The starting design is a nanobody of 119 residues that sits against helices, loops and a strand of its target, a DUF3764 domain-containing protein.

Target sequence: MAVTFVVNYEVKDFNIWKERFESNSENRDKAGIKATPYREIQDSNKVYVIGQAPSVEILQGMFGNPKFVELMKQAGVISEPNVVLLQNS

Starting nanobody: QVQLQESGGGLVQSGGSLRLSCAASRNAILLYAIGWYRQAPGNQRELVASIFSDGSTKYVDSVKGRFTISRDIAENTVYLQMNSLNPEDTAVYYCKGERAGIRGDYDYWGKGTQVTVSS

The two are predicted to dock like this:
């Protein structure tokens, strides 16, 4: 069952982060994950990613994976991500 | 900040069953591997079963076929179903959450729940 998600966190430098996010699109495609990055209008280093995954399990496997955590560190993420899973009511 | 609370322990006769619950904060099940550990008096705390963020599970050999770890994402709860209990299963059972994080690795422990199996 597909799931909609919202993830937000703080980054050191949005431009560096966005370049890394865009360069990782092939891995998201392989997992069936669609994701769109946003930034807060009043705080350009607060990032929100909104997207869809084929299942909760796929999304959990990504966010709980130490390799993905390391990629986030390398992209300049400096706060723990806040993850919200959404479904049609 | 992850918070974990165990419940469901108690006294049960040999051959009986108990179900332990580990209630976790909203984000813990999404980001954390959750495990059940146990500690009998005089022993080190030992792993019993784990459920990883992707839903996969692991068990120590002594509980395979008798214990089942599961989770309910909507309730933010991890369960340990314990069947065919014997006195050697007597221990304090703890749930533990662990993950790699942006600011370092995180480990959180619950306070534990006593399981006592009488002969």
């Amino acid at each position: 069952m597909a799931v909609t998600f919202v993830v937000n966190y703080e980054v050191k430098d949005f431009n560096i982060w966005k370049e890394r996010f865009e360069s990782n699109s092939e891995n998201r495609d392989k997992a069936g994950i669609k994701a769109t990055p946003y930034r807060e209008i009043q705080d350009s280093n607060k990032v929100y990613v909104i997207g869809q995954a084929p299942s909760v399990e796929i999304l959990q496997g990504m966010f709980g994976n130490p390799k993905f955590v390391e990629l986030m560190k390398q992209a300049g993420v400096i706060s723990e991500p806040n993850v919200v899973l959404l479904q049609n009511s | 900040q992850v918070q974990l609370q165990e419940s469901g322990g108690g006294l049960v006769q040999s051959g009986g069953s108990l179900r332990l619950s580990c209630a976790a904060s909203r984000n813990a099940i999404l980001l954390y591997a959750i495990g059940w550990y146990r500690q009998a008096p005089g022993n080190q705390r030992e792993l019993v079963a784990s459920i990883f963020s992707d839903g996969s599970t692991k068990y120590v050999d002594s509980v395979k076929g008798r214990f089942t770890i599961s989770r309910d994402i909507a309730e933010n709860t991890v369960y340990l179903q314990m069947n065919s209990l014997n006195p050697e299963d007597t221990a304090v059972y703890y749930c533990k959450g662990e993950r790699a994080g942006i600011r370092g690795d995180y480990d959180y422990w619950g306070k534990g729940t006593q399981v006592t199996v009488s002969s």

All structures and binding effects here are model predictions, and experiments might show otherwise. Numbering runs sequentially along each chain, not by an antibody scheme.

The binder's CDR1 loop meets target Q60, F63 and L85, while CDR2 and framework residue R71 also hydrogen-bond to Q60. CDR3 lies against target P66, V69, M72 and the loop from V77 to E80. Each mutant is made from the best binder so far, called the parent, and compared with it.

The first swap is I to M at position 102 in CDR3. The isoleucine rests against target M72 and V77 through E80, with a backbone hydrogen bond to E80. One would expect this mutant to bind far more weakly than the parent. It has no reliable pose, so a poor fit of the longer, flexible methionine is only an inference.

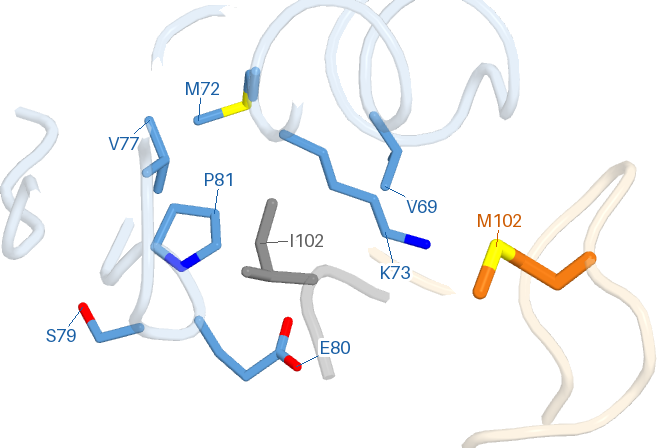
I to M at position 102 near target M72, V77 and E80, with the old side chain gray, the new one orange and target residues blue. Only one of the repeated predictions is pictured each time, with dashes for its possible hydrogen bonds; some don't hold up in repeat predictions, and the text doesn't count them.

Next come I to H at position 29, whose backbone bonds to target Q60, and Y to S at position 106, which touches and hydrogen-bonds to target E80. These swaps presumably leave binding on par with the parent, which is kept. H29 lies against target Q60, V83 and L85, S106 makes no lasting contact, and neighboring contacts shift. Gains and losses may cancel.

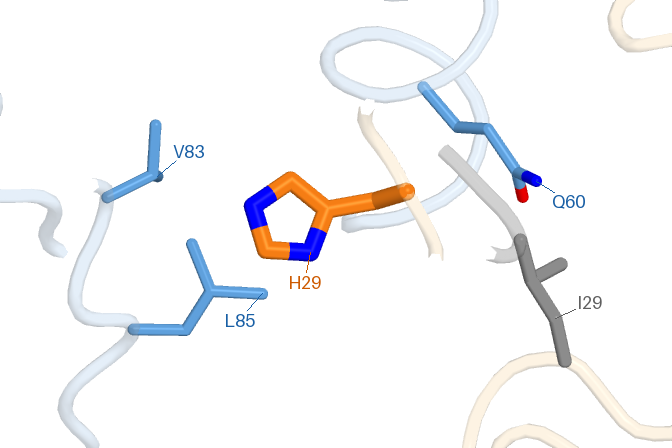
I to H at position 29, with target Q60, V83 and L85.

Another mutant carries I to T at position 102, replacing the side chain that lines the target's V77 to E80 loop. Scored against the parent, its predicted binding is far worse. No dependable pose emerges; threonine may be too small and polar for this partly hydrophobic patch.

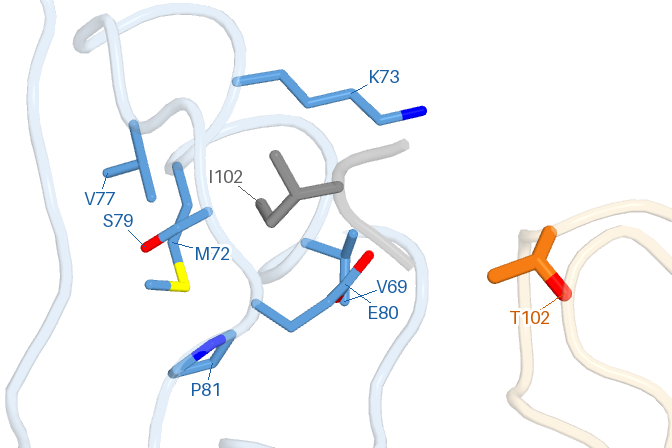
I to T at position 102, with target M72, V77 and E80.

A to I at position 28, which has no stable target contact, is paired with Y to L at position 106, the tyrosine bonded to target E80. In this binder, the pair greatly boosts predicted binding, and the mutant becomes the parent. L106 lets go of E80, but the I28 backbone bonds to target Q60, binder N27 bonds to the backbone of target V83, and binder I29 settles against target L59 and Q60. CDR1 seems better seated, though neither swap can be credited alone.

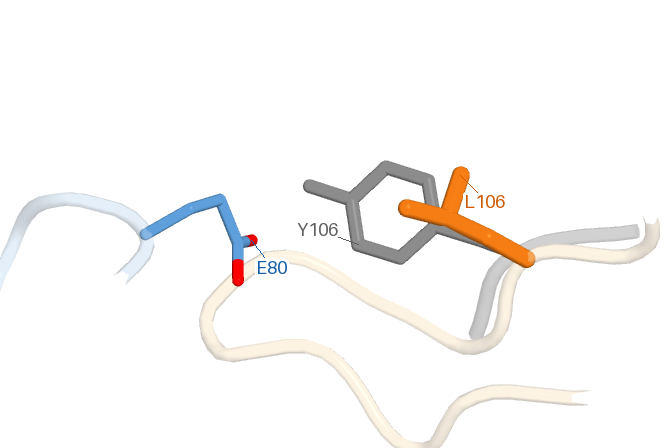
Y to L at position 106, with target E80.

I to A at position 28, whose backbone now bonds to target Q60, accompanies S to N at position 53. That CDR2 serine touches target Q60 and G64 and shares a backbone hydrogen bond with G61. One would expect much weaker binding than the parent's. A28 only grazes Q60, N53 bonds to the backbone of target G64, and binder R71 loses its bond to Q60. Either swap could be unsettling the network around that glutamine.

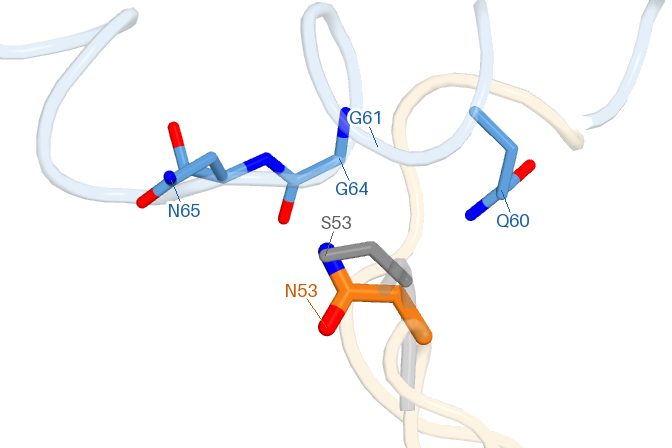
S to N at position 53, with target Q60, G61, G64 and N65.

L to F at position 31 alters a residue whose backbone bonds to target Q60. This presumably makes the binder far inferior to the parent. F31 presses against target Q60, F63 and V83, while binder I28 loses its bond to Q60 and I29 comes away from target L59 and Q60. In this setting, the ring appears to gain contacts at its neighbors' expense.

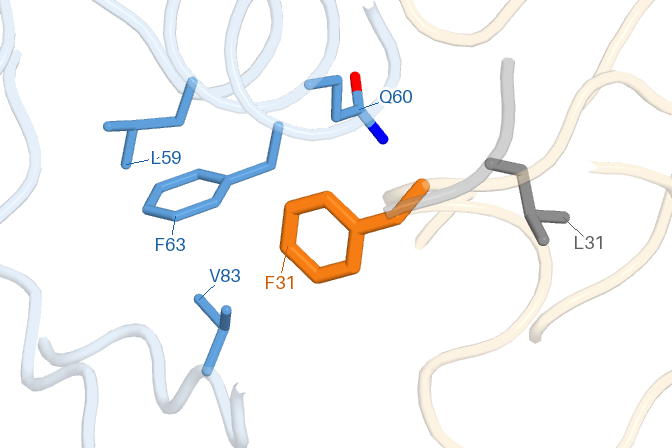
L to F at position 31, with target L59, Q60, F63 and V83.

N to V at position 27 comes with I to F at position 102. The asparagine bonds to the backbone of target V83 and touches L85; the isoleucine now contacts target K73 and V77 through E80. The mutant's computed binding is judged far worse than the parent's, and its placement is uncertain. Valine cannot make side-chain hydrogen bonds and phenylalanine may be too bulky, but their effects cannot be separated.

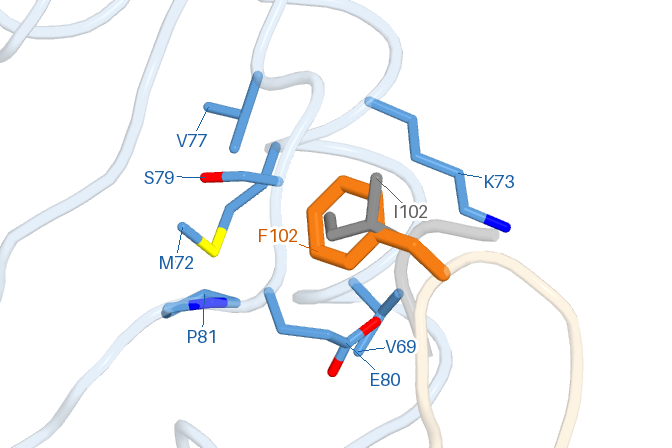
I to F at position 102, with target K73, V77 and E80.

L to K at position 31 and R to K at position 103 change residues whose backbones bond to target Q60 and E80, respectively. Together they sharply reduce predicted binding. There is no trustworthy pose, and the old contacts do not explain the loss.

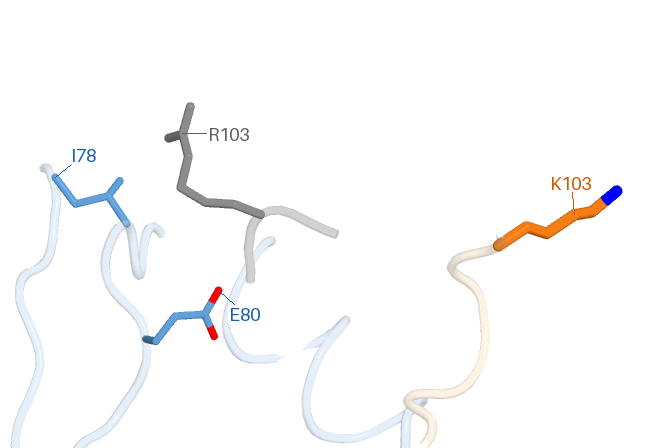
R to K at position 103, with target I78 and E80.

The next mutant combines D to H at position 54, which skims target G61, with A to G at position 100, which rests on target P66 and V69. One would expect it to bind far more weakly than the parent. It cannot be placed with confidence. Glycine may remove a small hydrophobic contact and loosen CDR3, although the histidine could also be responsible.

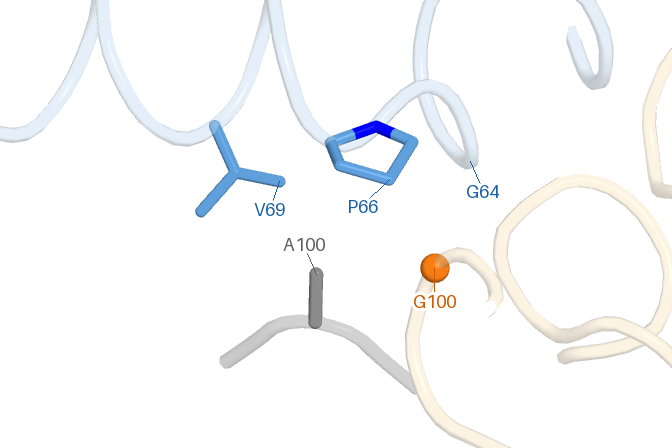
A to G at position 100, with target G64, P66 and V69.

In CDR1, R to Q at position 26, which brushes target N82, joins L to T at position 30, which leans on target V83. The resulting binder is presumably much inferior to the parent. Its pose is unresolved; one plausible cost is a polar threonine facing a hydrophobic strand residue.

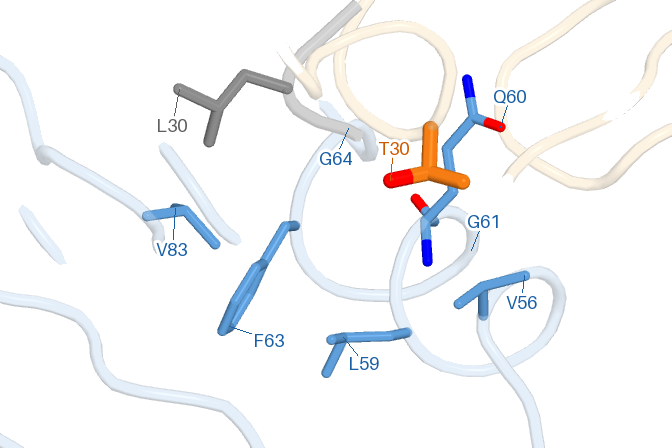
L to T at position 30, with target L59, F63 and V83.

R to P at position 99 replaces the arginine salt-bridged to target E80, and I to Y at position 102 replaces the isoleucine along the same target loop. Scored against the parent, modelled binding is far worse. No convincing pose is found. Proline cannot form the salt bridge and restricts the backbone, and tyrosine may crowd the site; either might suffice.

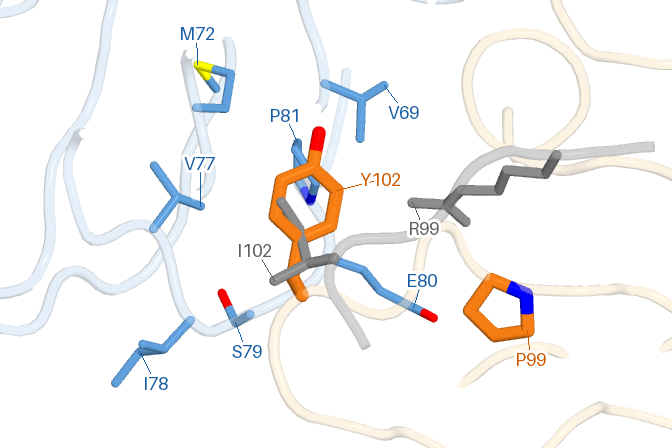
I to Y at position 102 and R to P at position 99, with target V77, E80 and P81.

Y to K at position 32 changes a side chain lying against target P66. In this binder, the swap boosts predicted binding, and the mutant becomes the parent. K32 still touches P66, as the hydrocarbon part of a lysine can. The unchanged contacts leave the gain unexplained.

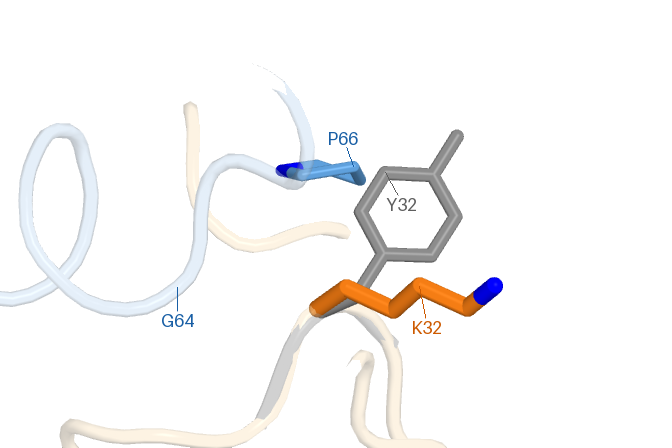
Y to K at position 32, with target G64 and P66.

I to L at position 28, whose backbone bonds to target Q60, is combined with I to P at position 102, beside target K73 and V77 through E80. One would expect far weaker binding than the parent's. L28 keeps its bond, but P102 only skims the target, and binder R103 loses its backbone bond to E80. Proline lacks a backbone amide hydrogen and seems the likelier cause, though it is not tested alone.

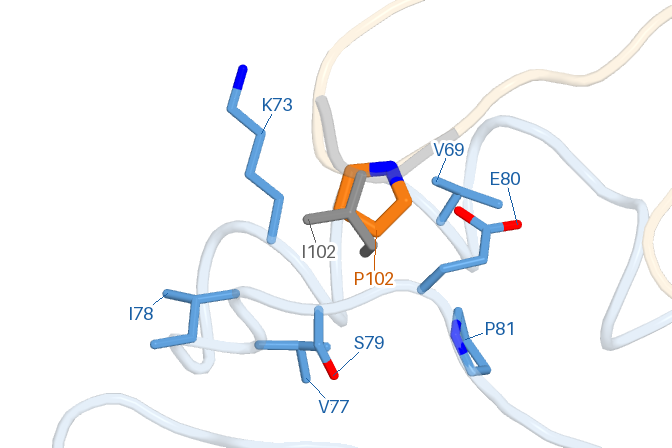
I to P at position 102, with target K73, V77 and E80.

I to V at position 29 shortens a side chain touching target L59, Q60, F63 and L85. The binder is presumably on par with the parent, which is retained. V29 contacts target Q60 and V83 and preserves a backbone bond to G64, suggesting some latitude in side-chain size.

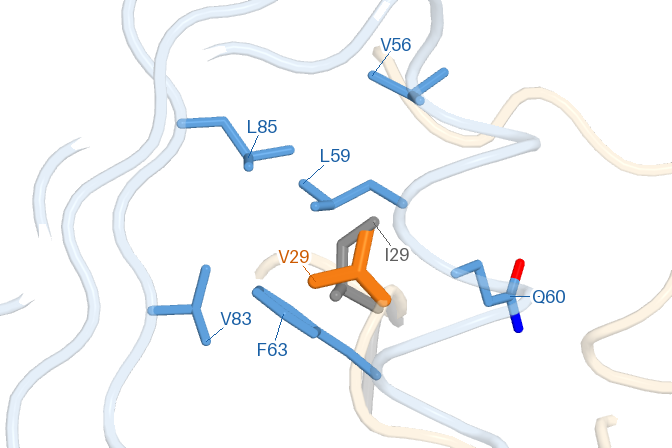
I to V at position 29, with target L59, Q60, F63, V83 and L85.

L to F at position 31, whose backbone bonds to target Q60, now comes with S to W at position 53, which contacts target Q60, G61 and G64. Predicted binding is judged better, and this mutant becomes the parent. W53 spreads across target Q60, G61, G64, N65 and P66, where the glycines plausibly leave room for a broad ring. F31 keeps the backbone bond without its earlier packing. Since that swap alone fared badly in an earlier parent, its effect seems to depend on its surroundings.

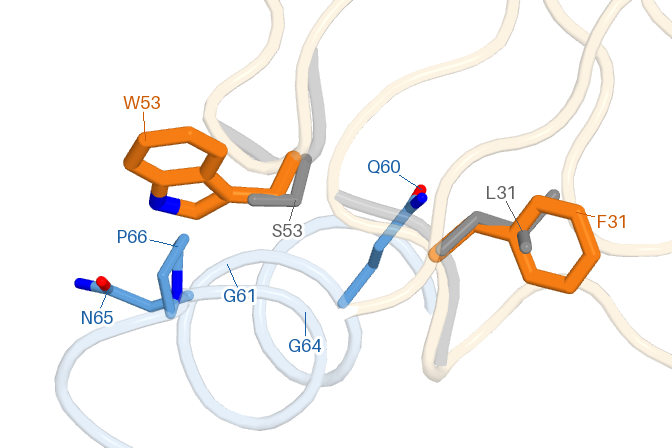
S to W at position 53 and L to F at position 31, with target Q60, G61, G64, N65 and P66.

R to I at position 103, whose backbone bonds to target E80, is paired with L to K at position 106, which scarcely reaches E80. The pair does not appreciably alter predicted binding, so the parent stays. I103 keeps the bond and K106 has no settled contact, suggesting that neither side chain matters much.

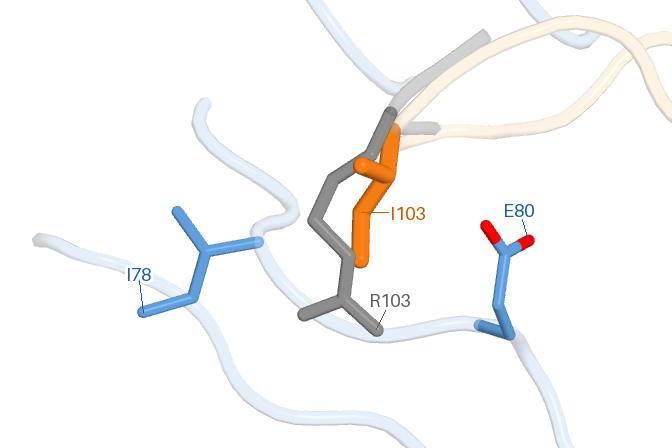
R to I at position 103, with target I78 and E80.

W to L at position 53 replaces the ring covering target Q60, G61 and G64 through P66. One would expect this mutant to bind far more weakly than the parent. L53 no longer reaches P66, binder I29 loses target F63, and binder L30 and R99 lose target P81. The large ring therefore seems both to cover its own patch and to steady the other loops.

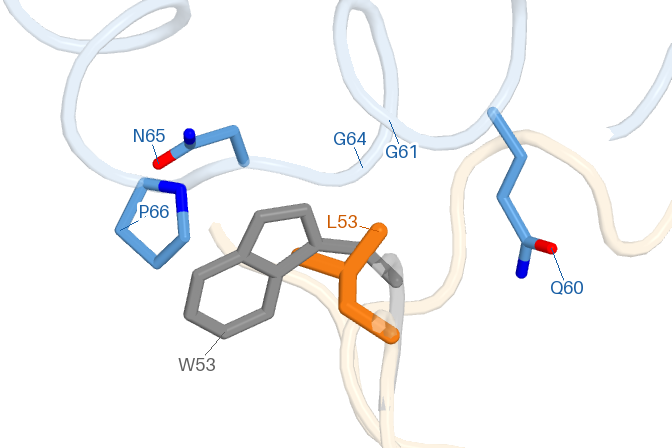
W to L at position 53, with target Q60, G61, G64, N65 and P66.

The best design carries A to I at position 28, L to F at 31, Y to K at 32, S to W at 53 and Y to L at 106. Its interface is modelled with confidence, and it is predicted to bind far better than the start.

Final nanobody: QVQLQESGGGLVQSGGSLRLSCAASRNIILFKAIGWYRQAPGNQRELVASIFWDGSTKYVDSVKGRFTISRDIAENTVYLQMNSLNPEDTAVYYCKGERAGIRGDLDYWGKGTQVTVSS

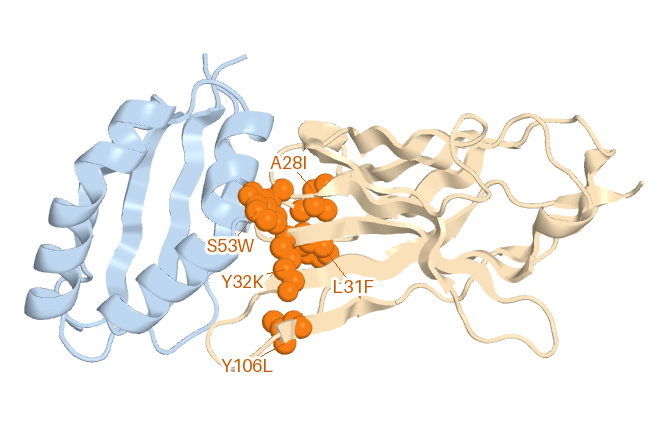
The final complex, with the target pale blue, the binder pale orange and side chains that differ from the start as orange spheres.

Against this target, the predictions favor a CDR1 with hydrophobic I29 and L30 over target F63 and V83, backbone bonds to target Q60, and N27 bonded to the strand. They favor tryptophan over leucine at binder position 53 and lysine over tyrosine at 32. In CDR3 they favor keeping isoleucine at 102 and, on less direct evidence, alanine at 100 and arginine at 99 for the salt bridge to target E80. Binder positions 103 and 106 appear tolerant. The changes they discourage are any of the tested replacements for I102, and added CDR1 bulk that pushes neighboring residues off target Q60.